Editing a nanobody against a Chitinophagaceae RlpA family protein

The target was a septal ring lytic transglycosylase RlpA family protein from Chitinophagaceae, possibly a single domain of it.

Target sequence: MLGVSCKPRQHTAPSMPDIGSLGNEVGHAIIIPAILHGLTTASGEKYDSTRYTGAHKSLPFGTKVLVTHTLNGKTVTVKIIDRGLVGSGQVIALSKAAAMKLDTNKIISMPVRVRYQE

Starting nanobody, numbered sequentially along the chain: QVQLVESGGGLVQAGDSLRLSCAASGRTFKGYWMGWFRQAPGKERERVASIRIDINRTDYADSVKGRFTISRDNAKRTLYLQMNTLKPEDTAVYYCAALIRSAGLYWGQGTQVTVSS

Here is the predicted structure of the unmutated complex.
Amino acid sequence: MLGVSCKPRQHTAPSMPDIGSLGNEVGHAIIIPAILHGLTTASGEKYDSTRYTGAHKSLPFGTKVLVTHTLNGKTVTVKIIDRGLVGSGQVIALSKAAAMKLDTNKIISMPVRVRYQE
Amino acid sequence: QVQLVESGGGLVQAGDSLRLSCAASGRTFKGYWMGWFRQAPGKERERVASIRIDINRTDYADSVKGRFTISRDNAKRTLYLQMNTLKPEDTAVYYCAALIRSAGLYWGQGTQVTVSS
């Protein structure tokens, strides 16, 4: 019947693969090389490869996010301080220290879930 | 495939200028970050100058501020380092580097700059 498809629940938009709630993204993380230590990021903070920080396309700077490696379950909480570095299929770029917390092998990218924590 | 090829090095006298070039192929010139590093004999490789393309920010080592200028020419897919007022302590092999979105930091093979007093 025609009228049933007009419900305006479109925001809970399950078309997104997120199951948790708002602020839940799944994709790949990439690692910011340690040799970039000391460079000024988009927030104006300098990248410190020994701290738990990340880059995200749109989250406000200062946002704390929980990053979970989806294959091994390990987690790290990072502060968003930068933009850029990520492309298609990539949801976050992680500091070297944060990446090492999730996987100590030589890795180019890893499958992750990102959830907001404040 | 990512390729970076440096050129423009040579032997010069203190006070001279040189312009280094780094020809980039593939998507490296469309990357987020490119830079110049140098390594003098017996020393660690150090960052000299870099550009974050996505936020239009350049950074310089204190030892070269005011003397060196990084720039790029998108049409020629080339990164430059203009080095003015060269000093003997600028003697080093200079390397071009680029960071691309798939988390790679790629290097050229380097070009020698020698500054005699």

All structures and binding outcomes described here were computed, and none was measured.

Step 1. The edit R101S shortened a CDR3 arginine that lay against target V86 and G87. The variant ranked about level with the starting design, which remained the running best. S101 gave up those contacts and formed a hydrogen bond from its backbone to target Q90. Either the arginine had contributed little, or the new bond made up for its loss.

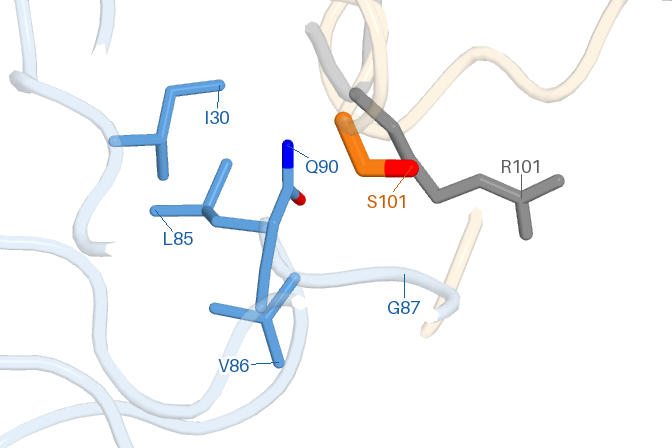
R101S is shown with the old side chain in gray, the new one in orange, and target I30, L85, V86, G87 and Q90 in blue. In every panel, a dashed line is a polar contact in that particular model; the description keeps to bonds found in a majority of the models.

Step 2. R101L exchanged the same arginine, next to target V86 and G87, for a hydrophobic residue. The change was predicted to be tolerated, without a gain, and was not kept. L101 settled against target I30, L85 and V86. Since charged, small polar and nonpolar residues all fared alike, binder position 101 seemed to have little say in the result.

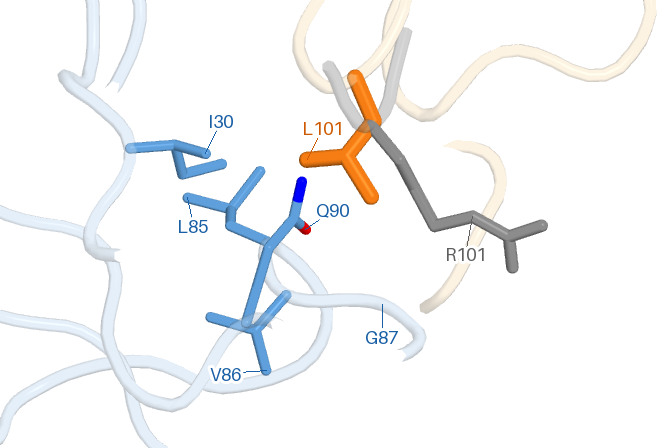
R101L is shown beside target I30, L85, V86, G87 and Q90.

Step 3. In CDR1, Y32R replaced a tyrosine that rested on target L85. The calculation disfavored it, and the tyrosine stayed. R32 still met L85 and added a hydrogen bond to the backbone of target V86. Binder R52 also reached L85, while binder L105 lost touch with target I35. An aromatic ring probably covered the target's leucine better than a flexible, charged chain could.

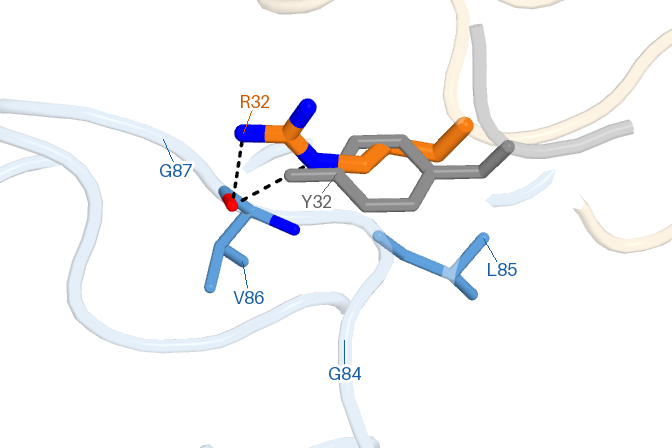
Y32R is shown with the target loop from G84 to G87.

Step 4. S50L enlarged a CDR2 serine that only grazed target L39. It ranked neither better nor worse than the running best and was set aside. L50 packed against target L36 and L39, and the nanobody shifted. Binder Y32 gained contact with target I30 and V86 and a hydrogen bond to Q90, but binder W33, I55 and R57 came away from target L39, A42 and T40, respectively. The gains and losses appeared to cancel.

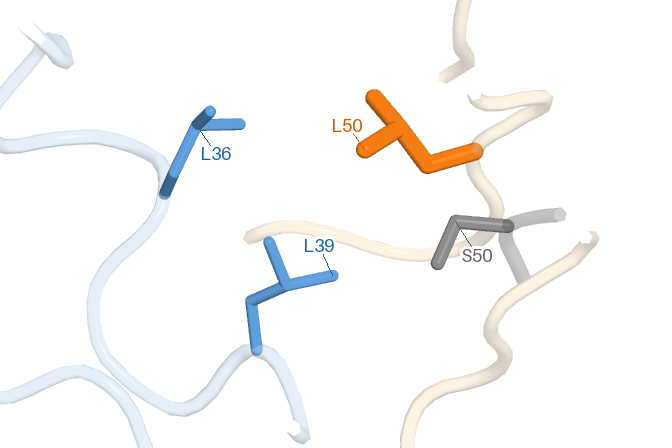
S50L is shown next to target L36 and L39.

Step 5. R52L removed a CDR2 arginine that made a salt bridge with target D82 and a hydrogen bond to the backbone of target R83. The variant was expected to be a weaker binder and was dropped. L52 leaned on target L85 in an altered pose. Binder R57 left target T40 to pair with D82, binder I55 lost target A42, and binder Y32 reached target I30. A salt bridge from another position apparently could not replace what R52 had supplied.

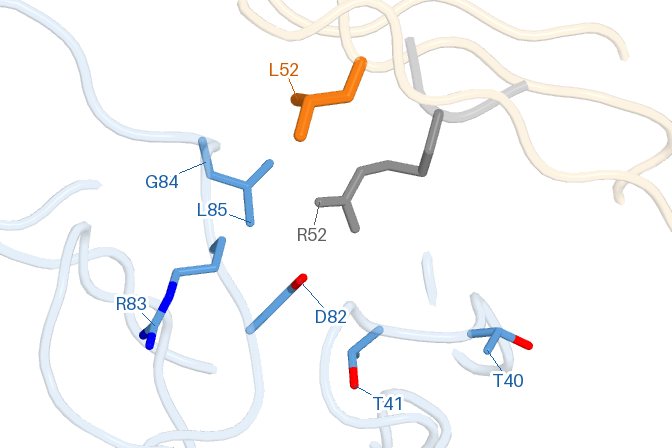
R52L is shown with target T40, T41 and the loop from D82 to L85.

Step 6. L105V trimmed a CDR3 leucine that touched I35, in a target helix. The calculation favored this edit, and the L105V design became the running best. V105 touched the same isoleucine, so a change of partner did not explain the improvement. The shorter, less flexible valine may have fitted more easily against the helix while keeping the contact hydrophobic.

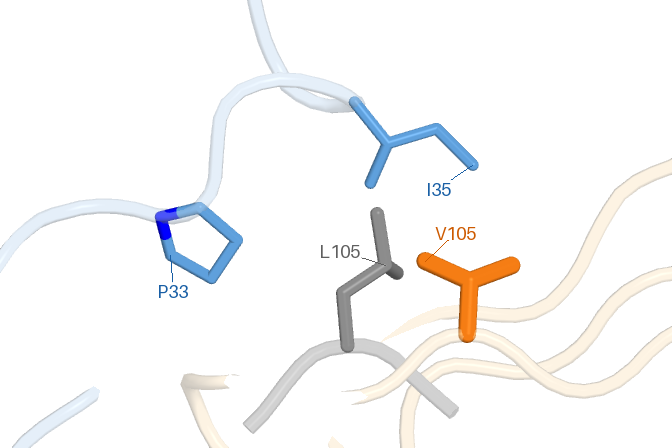
L105V is shown beside target P33 and I35.

Step 7. With V105 carried forward, D54S replaced a CDR2 aspartate that, in this design, hydrogen-bonded to the backbone of target L85. The variant ranked worse than the running best. S54 had no lasting contact with the target. A carboxylate is a good acceptor for a backbone NH, and serine probably lacked the reach and charge to take over that role.

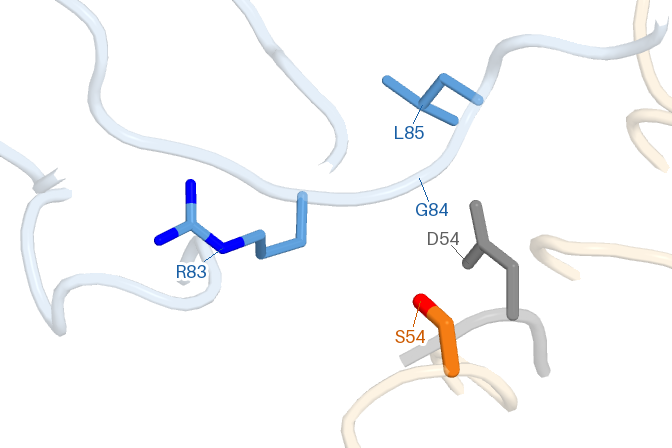
D54S is shown with target R83, G84 and L85.

Step 8. W33V put a small branched residue in place of the CDR1 tryptophan that spanned target I35, L36 and L39. By the model, this design was far less likely to bind. V33 reached only L39. Binder R52 took over from binder R47 in contacting that leucine, and binder V105 lost target I35. Valine seemed too small to cover the hydrophobic patch, with consequences for the surrounding side chains.

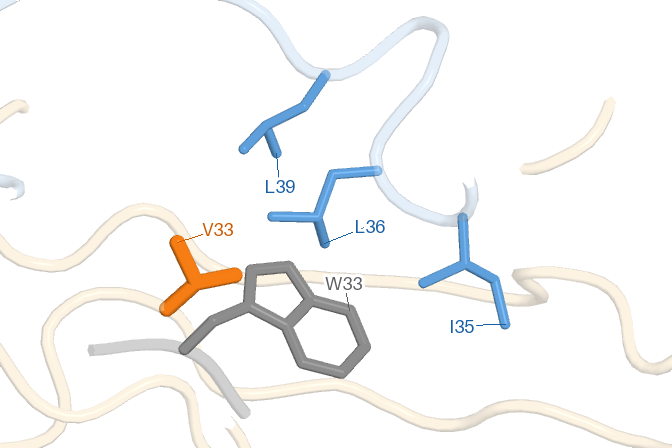
W33V is shown against target I35, L36 and L39.

Step 9. R52I altered the arginine that, in the running best, lay against target L36 and L85, paired with D82 and hydrogen-bonded to the R83 backbone. The edit was predicted to be severely damaging. The model could not place the variant reliably on the target, so no new contacts could be assigned. Isoleucine offered nonpolar bulk but no charge or side-chain hydrogen-bond donor, which suggested that the arginine's polar tip mattered.

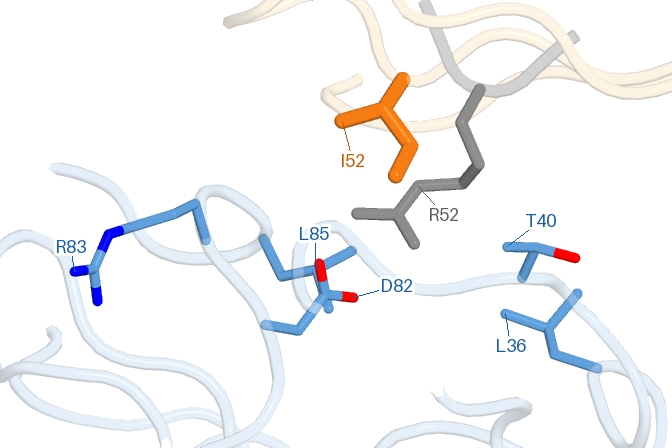
R52I is shown with target L36, T40, D82, R83 and L85.

Step 10. W33F set a smaller aromatic ring where the tryptophan covered target I35, L36 and L39. The ranking was essentially unchanged, and W33 was retained. F33 kept contact with all three target residues. Set beside the valine result, this implied that the position needed a broad hydrophobic face, though not specifically the indole ring or its NH.

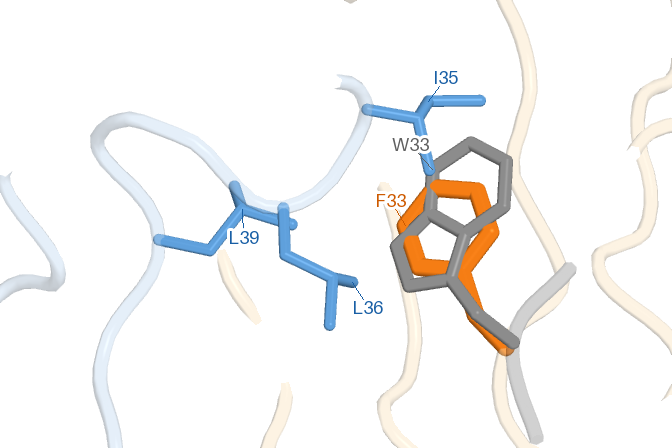
W33F is shown against target I35, L36 and L39.

Step 11. R52N substituted a short, neutral amide for the arginine that engaged target D82, the R83 backbone, L36 and L85. The calculation strongly disfavored it. No dependable arrangement of the complex emerged. Polarity alone seemed insufficient here: asparagine could donate hydrogen bonds, but it had neither arginine's length nor a positive charge to pair with D82.

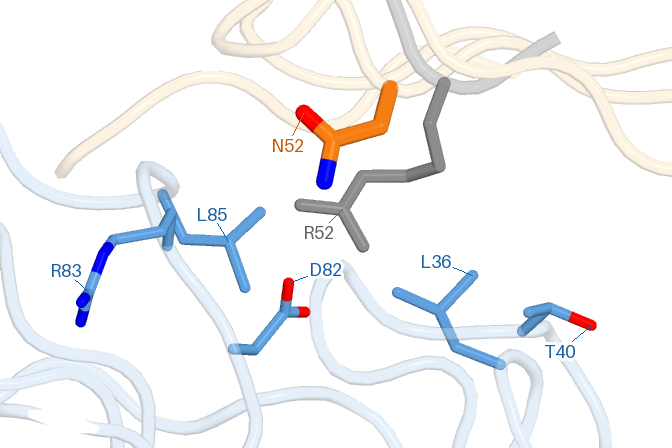
R52N is shown among target L36, T40, D82, R83 and L85.

Step 12. D59T changed a CDR2 aspartate that touched target L39 and hydrogen-bonded to both the backbone and the side chain of target T40. Weaker binding was predicted, so D59 stayed. T59 merely brushed L39 and made neither bond, although binder R101 picked up contacts with target L85 and V86. The carboxylate had probably suited this target strand because it could accept bonds from a backbone NH and a hydroxyl at once.

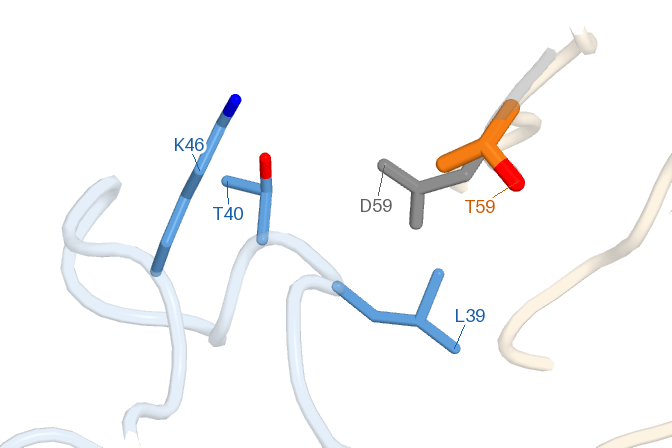
D59T is shown near target L39, T40 and K46.

Step 13. D54N converted the aspartate bonded to the target L85 backbone into its neutral counterpart. The model rated the variant less likely to bind than the running best. N54 lost the bond and made only glancing contact with target R83 and G84. Because the two side chains were nearly the same size, the result pointed to the charge or the second acceptor oxygen as the useful feature.

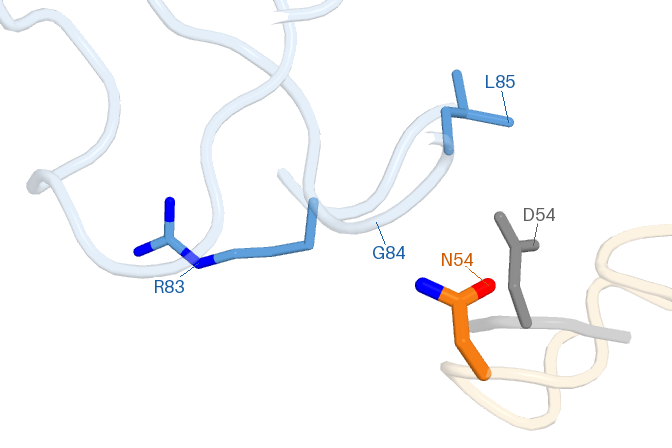
D54N is shown beside target R83, G84 and L85.

Step 14. A103I added bulk to a CDR3 alanine that had no consistent contact with the target. The calculation was indifferent to the edit, which was not carried forward. I103 found no stable partner either. The extra hydrophobic surface presumably lay too far from the target to help or hinder.

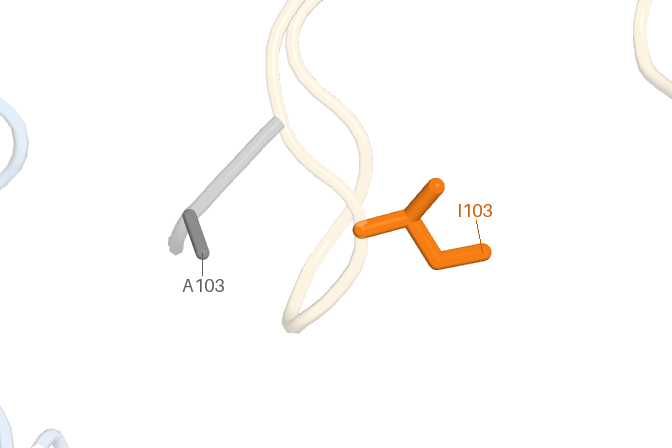
A103I is shown with the old binder laid onto the new pose and no target residue close enough to draw.

Step 15. D54G removed the side chain of the aspartate that bonded to the backbone of target L85. This variant ranked far worse than the running best. G54 made no persistent contact, and binder W33 slipped off target I35. Beyond losing the bond, glycine may have loosened CDR2, which would account for a heavier penalty than with serine or asparagine.

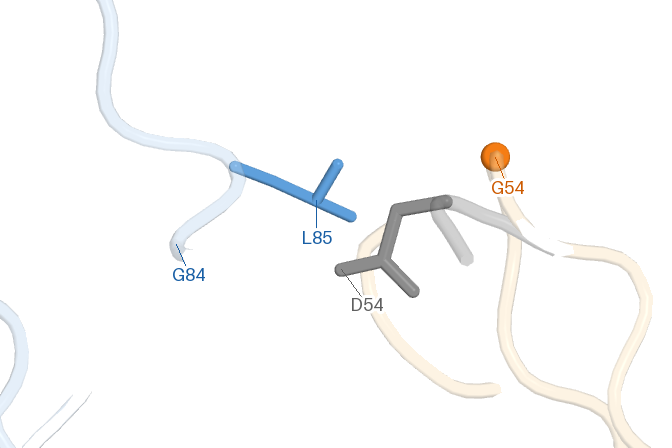
D54G is shown with target G84 and L85.

Step 16. R52G put glycine in place of the arginine that lay on target L36 and L85 and bonded to D82 and the R83 backbone. The design was expected to be a much weaker binder. Its position on the target was too uncertain to interpret. The likely cause was the simultaneous loss of charge pairing, hydrogen bonding and packing, perhaps compounded by a more mobile loop.

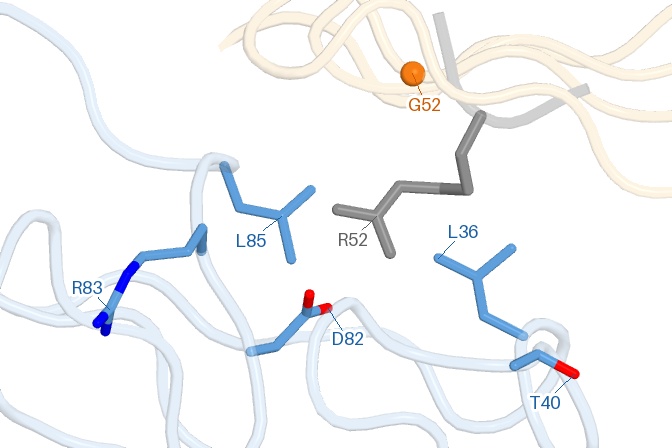
R52G is shown with target L36, T40, D82, R83 and L85.

Step 17. D54Q introduced a longer, neutral side chain where the aspartate bonded to the target L85 backbone. The edit was predicted to be damaging and was discarded. Yet Q54 touched target G84 and hydrogen-bonded to the backbones of L85 and V86, while binder Y32 gained a bond to the backbone of target G87. These contacts did not explain the decline. Every replacement at binder position 54 had removed the negative charge, which remained a plausible common cause.

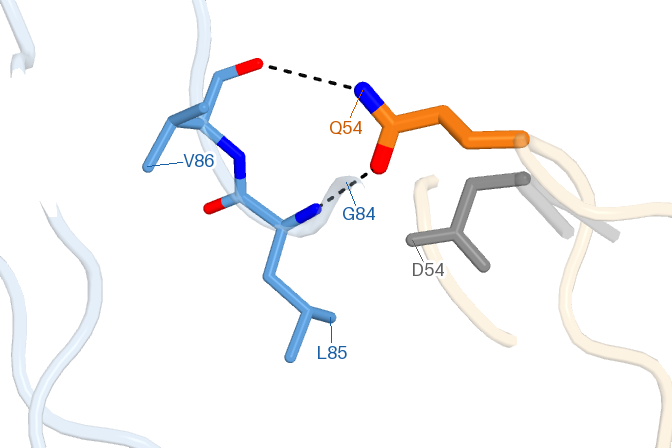
D54Q is shown alongside target G84, L85 and V86.

Step 18. R52P placed proline at the site of the arginine that contacted target L36, D82, R83 and L85. The variant was heavily disfavored by the calculation, which found no trustworthy binding pose for it. Proline could not form the salt bridge and may also have distorted the start of CDR2. Like the other replacements tried there, it lacked a long, positively charged side chain.

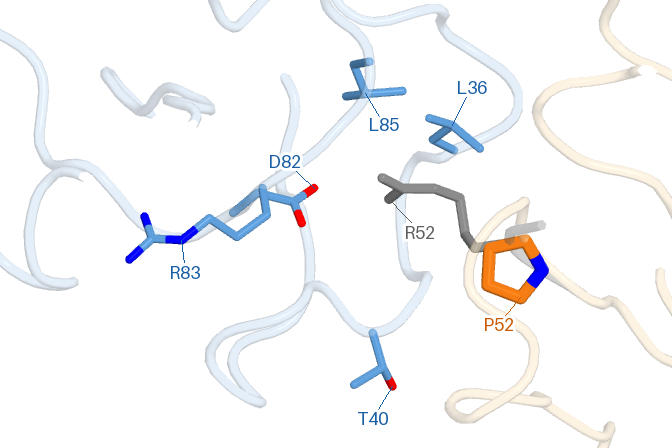
R52P is shown with the variant laid onto the earlier design's pose, near target L36, T40, D82, R83 and L85.

Step 19. L99V shortened a CDR3 leucine that rested on target P33. The edit was predicted to be advantageous and joined L105V in the running best. V99 itself only skimmed target P33, I35, L36 and L85. Around it, binder A103 and V105 closed onto target P33, and binder Y32 reached target L36. Binder V105 left target I35, and binder D59 lost its bond to the side chain of target T40. The benefit probably came indirectly, with the smaller residue letting its neighbors settle against the target.

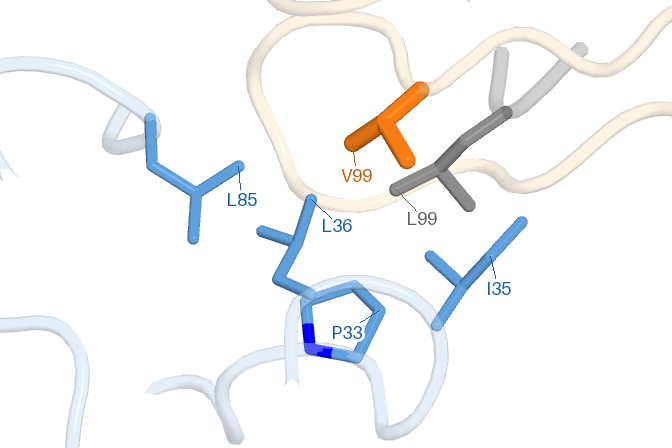
L99V is shown with target P33, I35, L36 and L85.

The best design overall carried L99V and L105V. It ranked far better than the starting nanobody, and its interface was predicted with confidence.

Final sequence: QVQLVESGGGLVQAGDSLRLSCAASGRTFKGYWMGWFRQAPGKERERVASIRIDINRTDYADSVKGRFTISRDNAKRTLYLQMNTLKPEDTAVYYCAAVIRSAGVYWGQGTQVTVSS

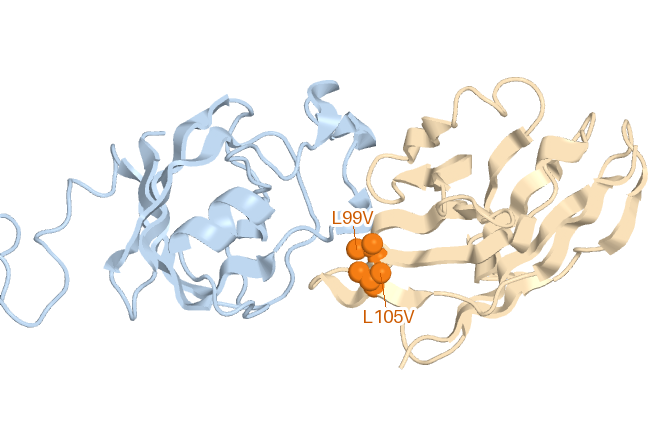
The whole final complex is shown with the target in pale blue, the binder in pale orange, and the side chains changed by L99V and L105V as orange spheres.

Taken together, the predictions favored a binder that covered the target's hydrophobic P33, I35, L36, L39 and L85 and placed charged groups beside them. Binder position 33 did best with an aromatic ring, either tryptophan or phenylalanine, over target I35, L36 and L39. Tyrosine was preferred to arginine at binder position 32. In the final model it lay on target L36, G84 and L85 and hydrogen-bonded to D82 and the R83 backbone. In CDR3, compact valines were favored over leucines at positions 99 and 105.

In CDR2, the predictions favored arginine at position 52, paired with target D82, and aspartate at position 59, beside target L39 and T40. Aspartate also outranked every alternative tried at binder position 54, although its bond to target L85 was not among the final model's main contacts. Other contacts in that model were never tested by an edit: binder F37 and W107 on target I35, binder R47 on target L39 and the I35 and H37 backbones, binder I55 on target A42, binder R57 on target T40, and a backbone bond between binder S102 and target L85.

The predictions argued against replacing binder R52, neutralizing D54 or D59, or giving up the aromatic rings at positions 32 and 33. Added hydrophobic bulk at binder positions 50 and 103, or a leucine at 101, brought no expected gain. What they favored was keeping the aromatic and charged residues in place while modestly trimming the CDR3 side chains that faced target P33 and I35.